Edits to a minibinder against a flavin reductase domain protein

This site poses a mixed chemical problem: oily side chains and exposed backbone lie among charged residues, many of them arginines, so a binder must cover nonpolar surface while satisfying the polar groups around it. The target is an FMN-binding flavin reductase domain protein from Desulfurococcaceae, and the binder has 70 residues. Every structure and outcome here is computed, and nothing rests on a binding measurement.

Target sequence: MPARPYRLLYPLRTYLITSGSYPEEYNVMTADWVTVVSSQPFYVAVSIAPERYTYRLVKKHGEFVVAVPSWELLREVWLAGSLSGPAKLRELRLTFERGRRVKAPVIREAVANLECRVLESKLYGDHELFIGEVVYTHHTPRAYDDLTPRPDLKVILHLSGNMFLSNETVVTSV

Starting binder: MSMAERYRQLEALFESPEDFRRKVALVLEQWRERKAARDAGDEVPPELSDVPLGLDDEYFEALLAEYERN

Folding the sequences together gives this model.
Amino acid sequence: MPARPYRLLYPLRTYLITSGSYPEEYNVMTADWVTVVSSQPFYVAVSIAPERYTYRLVKKHGEFVVAVPSWELLREVWLAGSLSGPAKLRELRLTFERGRRVKAPVIREAVANLECRVLESKLYGDHELFIGEVVYTHHTPRAYDDLTPRPDLKVILHLSGNMFLSNETVVTSV
Amino acid sequence: MSMAERYRQLEALFESPEDFRRKVALVLEQWRERKAARDAGDEVPPELSDVPLGLDDEYFEALLAEYERN
Repeated sequence: MPARPYRLLYPLRTYLITSGSYPEEYNVMTADWVTVVSSQPFYVAVSIAPERYTYRLVKKHGEFVVAVPSWELLREVWLAGSLSGPAKLRELRLTFERGRRVKAPVIREAVANLECRVLESKLYGDHELFIGEVVYTHHTPRAYDDLTPRPDLKVILHLSGNMFLSNETVVTSV
Repeated sequence: MSMAERYRQLEALFESPEDFRRKVALVLEQWRERKAARDAGDEVPPELSDVPLGLDDEYFEALLAEYERN
């Protein structure tokens, strides 16, 4: 088996995961292992290694936000993915605000924020899978038209390490 | 793509080469602390352990090499 065979599922879309209770104790982490689990009720899953600082905060507070970055946030994606702990927050050019339904912060610069409450979690090997119920969403109309991403929205796709791609803007209907 | 080219592309995202160097130095300092804890058999402090996805010692060693070259 090759080293890191899970990379065969890459590129993956990159997100920012916030956790904690804003403003007293919170964090943001770059994450690729995020997916929709159910449409109704709306559930998402996030896979987090137990040694992560974000893991501690999600376990403690039972909440997280999935913040959806566009390509403009690539610098912050790298920084949030390369630095750890509360000191990281001073290095980021992000505006954090308390969520509408959760204490974890939303990110104003993100094109969407999904506020989640943890329903359950289970350890699968070296990562714990958190199932979150999405209790509130916000998105910018500049990035979405009736919840369809606009053709000029550039997302962040992770290849490996510090290598990322964005999408083309050409739409094909089949 | 070479690590040198990747280093320059990353640098271009920052306000200045000086800002970039300062932030890379912080990243490398945290990595050294994590590595020292692991090498000693100690628990990595949680404040130092929130580094996602595929950023391993090989990556940080290459980043350090480029940082020192520049």

The binder's first two helices face target Leu74 to Arg93. A long loop then runs past target Glu51, Arg52 and Gly81 to Gly85 before helix 3. Each step edits the parent, the best design so far. Residues belong to the binder unless marked as the target's.

Step 1. What does p.Arg22Gln/p.Gln30Lys/p.Glu47Asp/p.Asp56Gln do across helix 2 and the long loop? Result: It is inferior by the score, and the parent stays. The neutral glutamines give up the salt bridges from Arg22 to target Glu91 and from Asp56 to target Arg4. Lys30 loses the hydrogen bond to the target Ser84 backbone, while Asp47 keeps its backbone bond with target Gly85. The lost polar pairings probably account for the decline together.

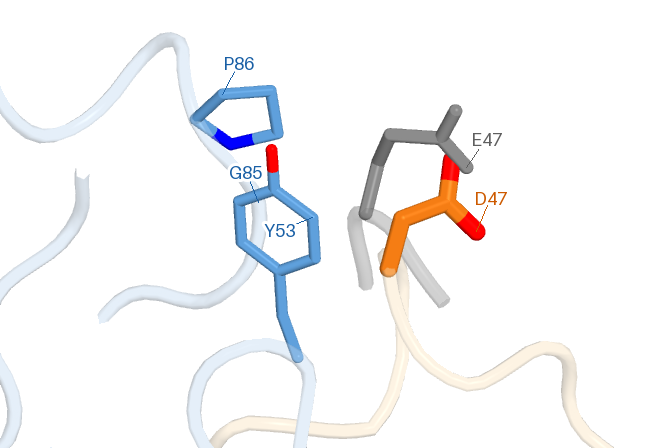
The p.Glu47Asp edit beside target Tyr53, Gly85 and Pro86, with the old side chain gray, the new one orange and target residues blue. Only one of the repeated predictions is pictured each time, with dashes for its possible hydrogen bonds; the description keeps to bonds found in a majority of the models.

Step 2. How does p.Leu10Met/p.Ser49Glu/p.Val51Ala/p.Pro52Glu fare, in helix 1 and the long loop? Result: It is predicted to be neutral and is not kept. Met10 rests on target Trp78 as leucine did. Both glutamates form salt bridges with target Arg52, but the hydrogen bonds from Ser49 to the target Glu51 backbone and from the Val51 backbone to target Arg52 disappear. Gains and losses may cancel.

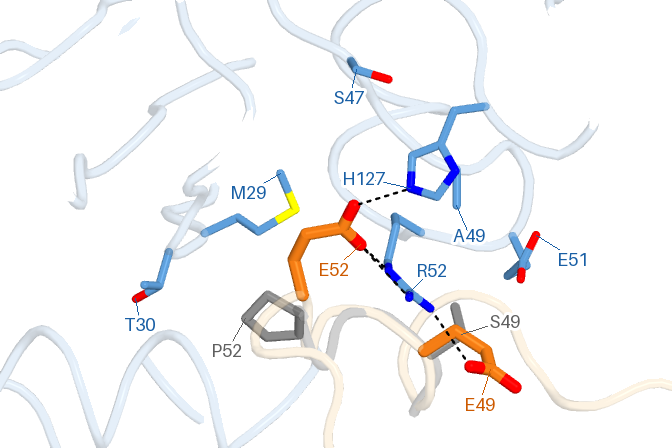
The p.Pro52Glu and p.Ser49Glu edits near target Met29, Glu51, Arg52 and His127.

Step 3. What follows from p.Arg6Gln/p.Leu48Tyr, in helix 1 and the long loop? Result: The score is essentially unchanged, so the parent remains. Gln6 keeps arginine's contact with target Met163 and adds target Asn162. Tyr48, like leucine, only grazes target Ser84, so its larger ring finds little to cover.

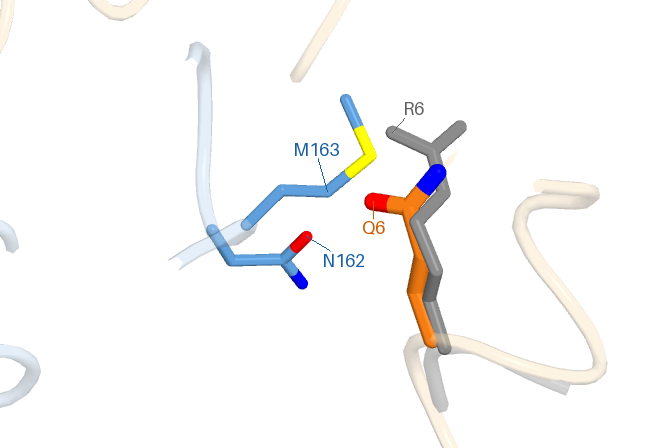
The p.Arg6Gln edit beside target Asn162 and Met163.

Step 4. What about p.Arg6Gln/p.Ser49Asn, in the same regions? Result: This design is predicted to bind more tightly and becomes the parent. Asn49 keeps serine's hydrogen bond to the target Glu51 backbone, nestles against that residue and adds a backbone bond with target Tyr53. Neighbouring Asp50 also bonds to that tyrosine's backbone. Since Gln6 appeared in the neutral step 3, Asn49 is the likelier contributor, though it is not tested alone.

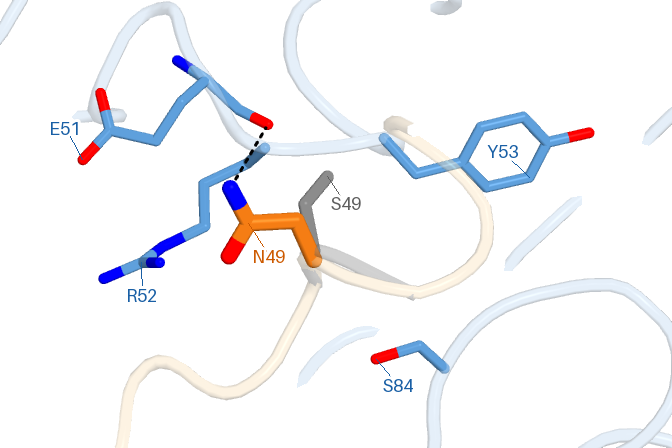
The p.Ser49Asn edit among target Glu51, Arg52, Tyr53 and Ser84.

Step 5. How does the long loop respond to p.Pro46Leu/p.Leu48Thr/p.Leu53Phe/p.Asp56Leu? Result: The set is predicted to be deleterious and is dropped. Leu46 leaves target Tyr53 and Arg56, Thr48 loses the backbone bond to target Ser84, and Leu56 cannot form a salt bridge with target Arg4. Phe53 trades target Thr30 and His158 for target Val77 and Trp78. Glu47 and Asn49 lose hydrogen bonds too, suggesting that the loop sits less well.

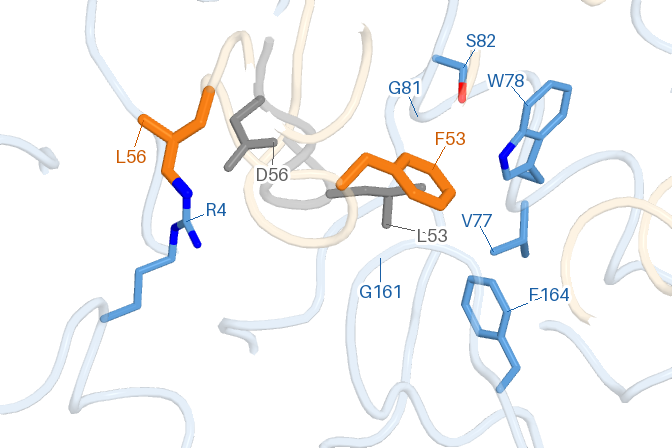
The p.Leu53Phe and p.Asp56Leu edits with target Arg4, Val77, Trp78, Gly81 and Phe164.

Step 6. What happens with p.Leu13Asp/p.Phe14Glu, where helix 1 ends? Result: Binding is predicted to be far weaker, and the parent stands. Leu13 and Phe14 together cover target Leu74, Arg75, Trp78 and Leu79. The acids abandon this patch, leaving Asp13 with a backbone bond to target Arg93 and Glu14 just brushing it. Leu10 loses target Trp78, and the salt bridges of Glu15 and Asp19 break. Despite its arginine, the patch appears to need nonpolar cover.

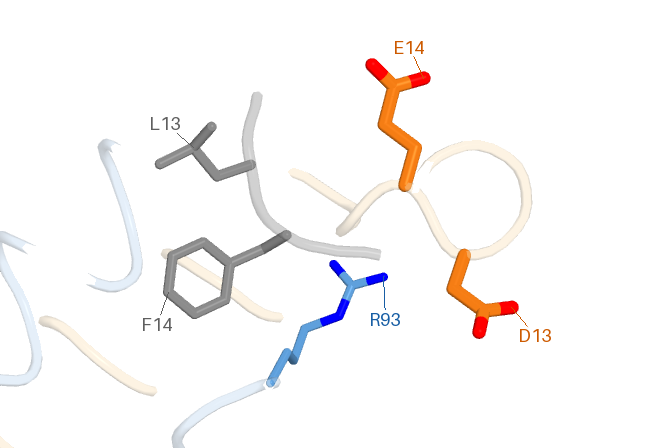
The p.Phe14Glu and p.Leu13Asp edits near target Arg93, with the old binder overlaid on the new pose.

Step 7. What is the effect of p.Leu10Lys/p.Glu47Arg/p.Leu55Arg/p.Asp56Tyr, in helix 1 and the long loop? Result: By the score it is far inferior, and it is set aside. Lys10 still reaches target Trp78, but the binder settles differently. Arg47 loses the backbone bond with target Gly85, Arg55 moves from target Gly161 to target Met1, and Tyr56 forfeits the salt bridge with target Arg4. So much added positive charge plausibly suits an arginine-rich surface poorly.

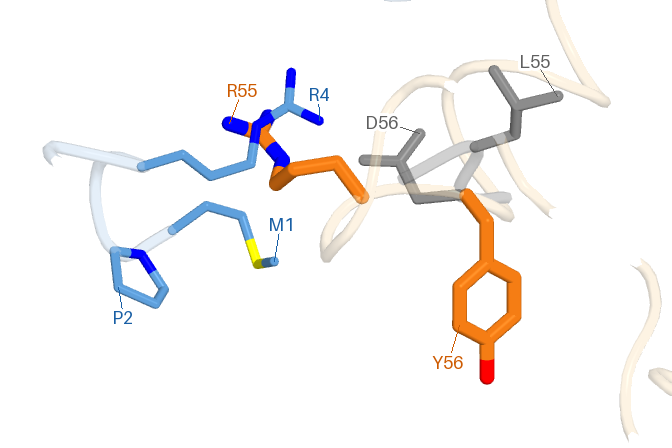
The p.Leu55Arg and p.Asp56Tyr edits near target Met1, Pro2 and Arg4, with the old binder overlaid on the new pose.

Step 8. Where does p.Gln6Arg/p.Arg8Ala/p.Leu26Pro/p.Pro46Ala lead, spanning the first two helices and the long loop? Result: It is predicted to bind more weakly, so the parent is retained. Arg6 loses target Met163, Ala46 slackens the contact with target Tyr53 and Arg56, and position 8 stays off the interface. Pro26, lacking a backbone NH, may distort helix 2, which would fit the loss of the nearby salt bridge from Lys23 to target Glu91.

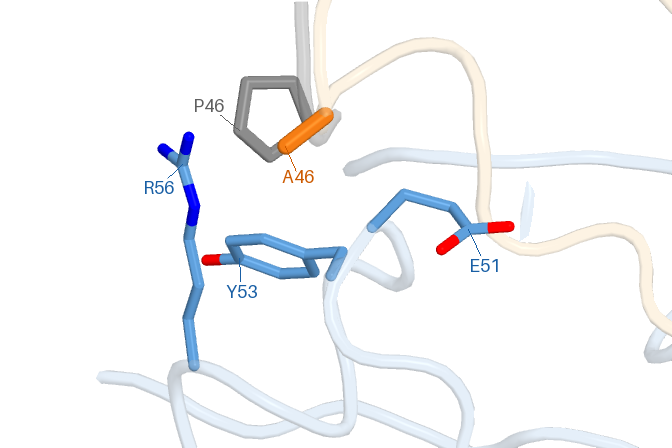
The p.Pro46Ala edit beside target Glu51, Tyr53 and Arg56.

Step 9. What does p.Asp19Gln/p.Lys23Ala do in helix 2? Result: The pair is predicted to be neutral and is not carried forward. Salt bridges from Asp19 to target Arg75 and from Lys23 to target Glu91 both go. So does the close approach of positive Lys23 to target Arg75. Relief of that repulsion may offset the losses, or these bridges may simply be worth little.

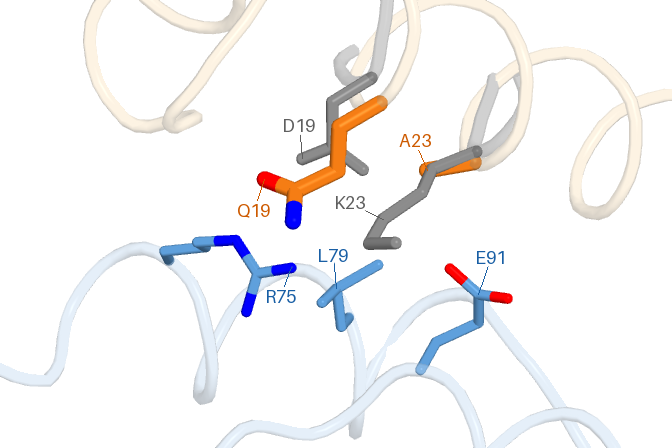
The p.Lys23Ala and p.Asp19Gln edits facing target Arg75, Leu79 and Glu91.

Step 10. How does p.Leu26Phe/p.Asn49Ala compare, in helix 2 and the long loop? Result: It scores about level with the parent, which stays. Phe26 extends leucine's contact with target Glu91 to target Leu83 and Ala87. Ala49 loses the hydrogen bonds with target Glu51 and Tyr53, and Asp50 loses its bond to target Asn27. Broader packing may be compensating for a looser loop.

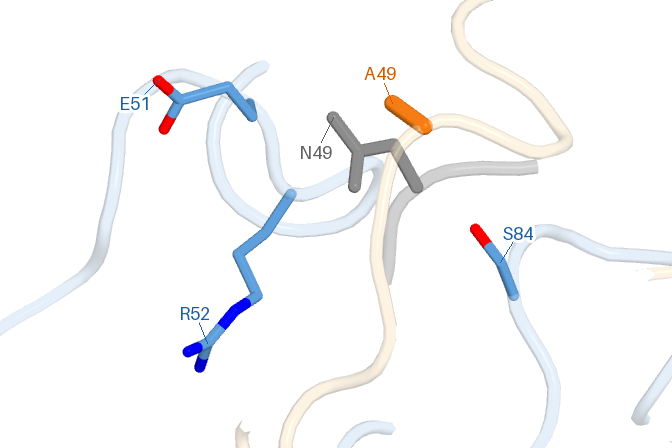
The p.Asn49Ala edit near target Glu51, Arg52 and Ser84.

Step 11. What comes of p.Met3Phe/p.Asp19Glu/p.Leu26Phe/p.Gly54Val, in the first two helices and the long loop? Result: It is superior by the score, and all four edits enter the new parent. Phe26 again adds target Leu83, Glu19 preserves the salt bridge with target Arg75, and Phe3 only skims target Asn162. Val54 meets target Tyr10 and switches its backbone bond from target Arg4 to Arg7, while Pro52 and Leu53 leave target Thr30. No single edit can be credited.

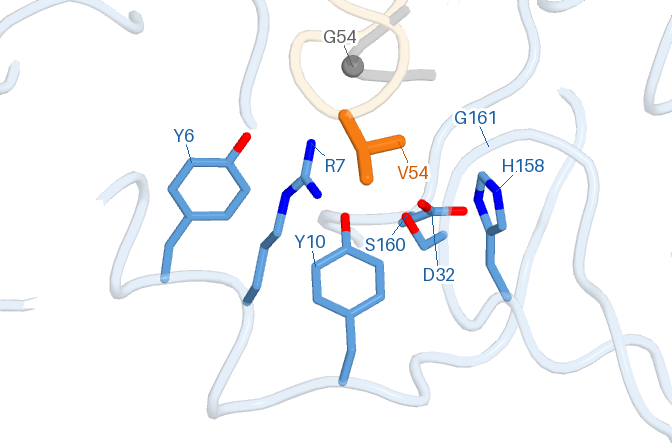
The p.Gly54Val edit among target Tyr6, Arg7, Tyr10 and His158.

Step 12. What does p.Pro52Ser/p.Val54Gly do within the long loop? Result: The pair is predicted to be beneficial and gives the next parent. Pro52 merely lay against target Gly81. Serine brings a backbone NH and a hydroxyl, and it bonds to the backbones of target Gly81 and Thr30 while touching target Met29. Gly54 restores the backbone bond to target Arg4, and Leu53 regains target Thr30, Gly81 and His158. The two edits seem to seat the loop more snugly, though their shares are unknown.

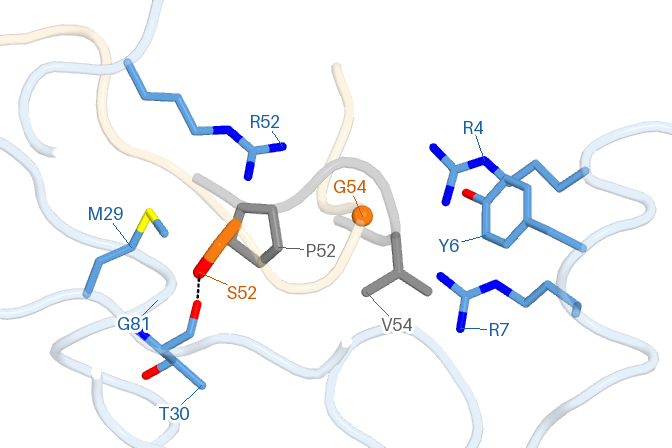
The p.Pro52Ser and p.Val54Gly edits with target Arg4, Met29, Thr30 and Gly81.

Step 13. How does p.Phe3His/p.Glu15Tyr/p.Leu48Thr/p.Asp50Val fare, across helix 1 and both loops? Result: It is predicted to be strongly deleterious and is discarded. Asp50 hydrogen-bonds to target Asn27, Tyr53, Thr54 and Ser84 and forms a salt bridge with target Lys88. Nonpolar Val50 only leans on target Arg52, and the binder is repositioned. Tyr15 loses the salt bridge with target Arg93, while Thr48 and His3 have no lasting contact. Losing the Asp50 network is the likeliest cause, although it is not isolated.

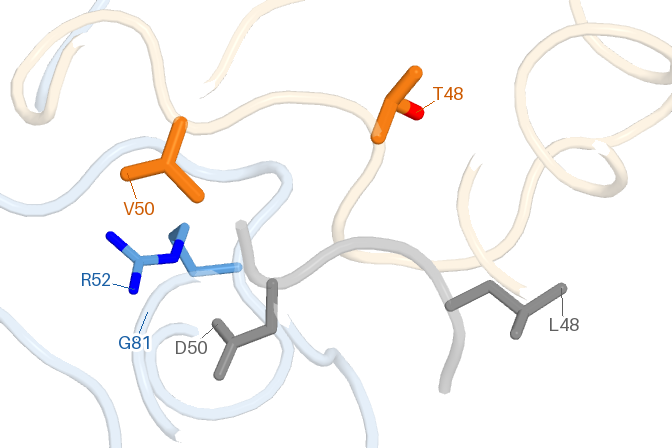
The p.Asp50Val and p.Leu48Thr edits near target Arg52 and Gly81, with the old binder overlaid on the new pose.

Step 14. What results from the long-loop pair p.Glu47Asp/p.Asn49Ala? Result: Predicted binding is weaker, and the parent holds. Asp47 loses the backbone bond with target Gly85. Ala49 exchanges its bonds with target Glu51 and Tyr53 for one to target Ser84. As in step 10, Asp50 lets go of target Asn27 and Met29, suggesting that Asn49 helps position its neighbour.

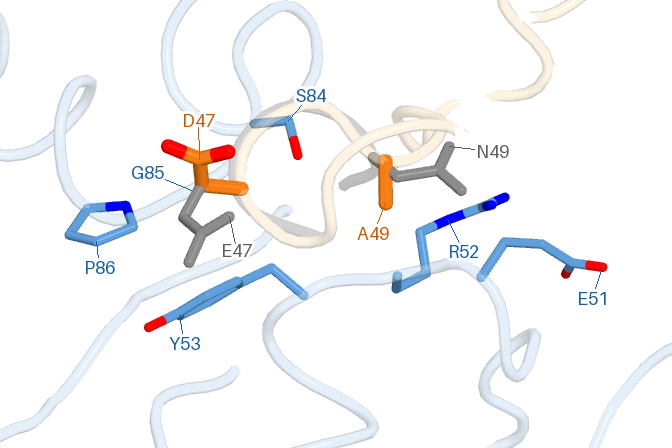
The p.Asn49Ala and p.Glu47Asp edits among target Glu51, Tyr53, Ser84 and Gly85.

Step 15. What does p.Gln30His/p.Pro46Trp/p.Glu47Ile/p.Val51Asn do to helix 2 and the long loop? Result: The design is far inferior by the score and is not adopted. His30, Ile47 and Asn51 keep their hydrogen bonds with target Ser84, Gly85 and Arg52, respectively, and Trp46 adds target Tyr53. Asn49 does lose its bonds with target Glu51 and Tyr53, but the contacts do not fully explain so large a drop.

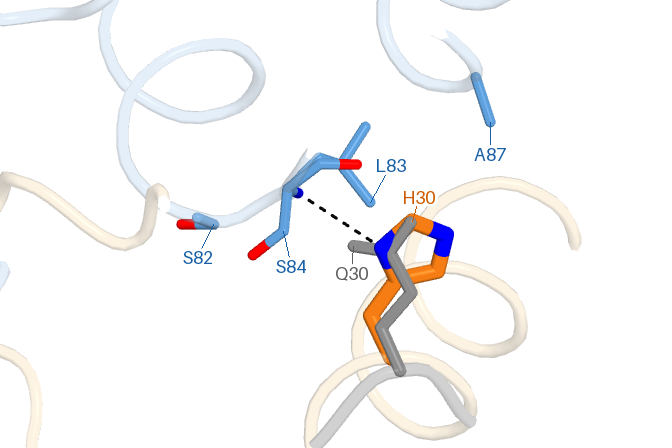
The p.Gln30His edit beside target Ser82, Leu83, Ser84 and Ala87.

Step 16. What is the effect of p.Glu19Gln/p.Glu47Arg, in helix 2 and the long loop? Result: The pair is predicted to be deleterious, leaving the parent in place. Gln19 gives up salt bridges with target Arg75 and Arg93, and Arg47 again loses the backbone bond with target Gly85. Glutamine at position 19 was tolerated in step 9, so Arg47 may matter more, although that step also removed Lys23.

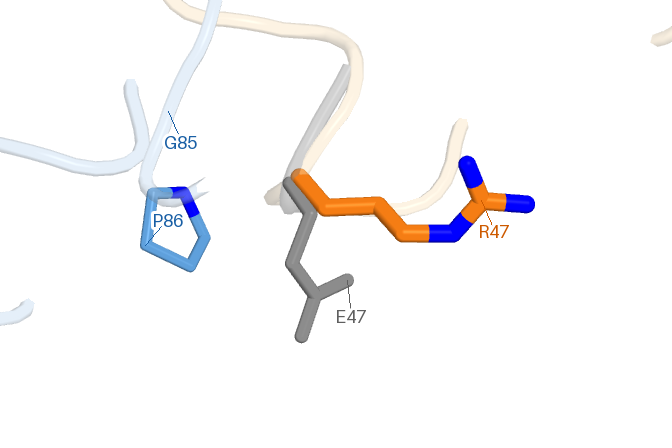
The p.Glu47Arg edit beside target Gly85 and Pro86.

The best design comes from step 12 and differs from the start by p.Met3Phe/p.Arg6Gln/p.Asp19Glu/p.Leu26Phe/p.Ser49Asn/p.Pro52Ser. It is far superior to the start by the score, and its interface is predicted with confidence.

Final binder: MSFAEQYRQLEALFESPEEFRRKVAFVLEQWRERKAARDAGDEVPPELNDVSLGLDDEYFEALLAEYERN

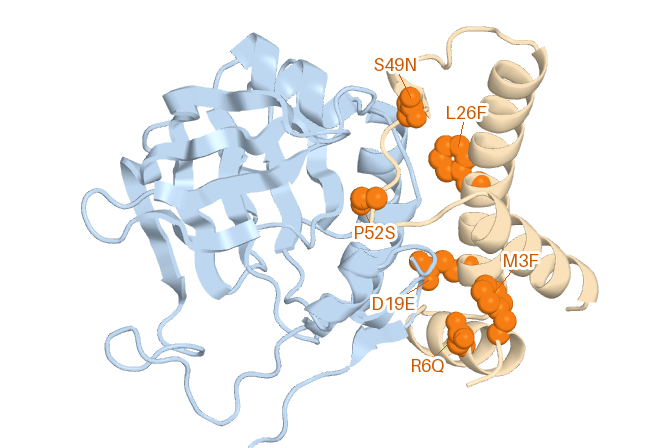
The whole final complex, with the target pale blue, the binder pale orange and side chains that differ from the start as orange spheres.

The predictions favor nonpolar cover for the target's helical patch: Leu10, Leu13 and Phe14 over target Leu74, Trp78 and Leu79, with Phe26 and Val27 against target Leu83. In the long loop they favor compact polar residues, Asn49, Asp50 and Ser52, that bond to the target's backbone, followed by Leu53 against target His158 and Phe164, and a small Gly54. Glu47 is worth keeping, since every design that replaces it scores lower. Acids at positions 15, 19 and 56 complement target Arg93, Arg75 and Arg4, although the bridge at 19 can be spared when Lys23 also goes.

The predictions disfavor acids at positions 13 and 14, a nonpolar residue at 50, added arginines in the long loop and proline within helix 2. Each of these lessons comes from grouped edits, so the contribution of any one residue remains an inference.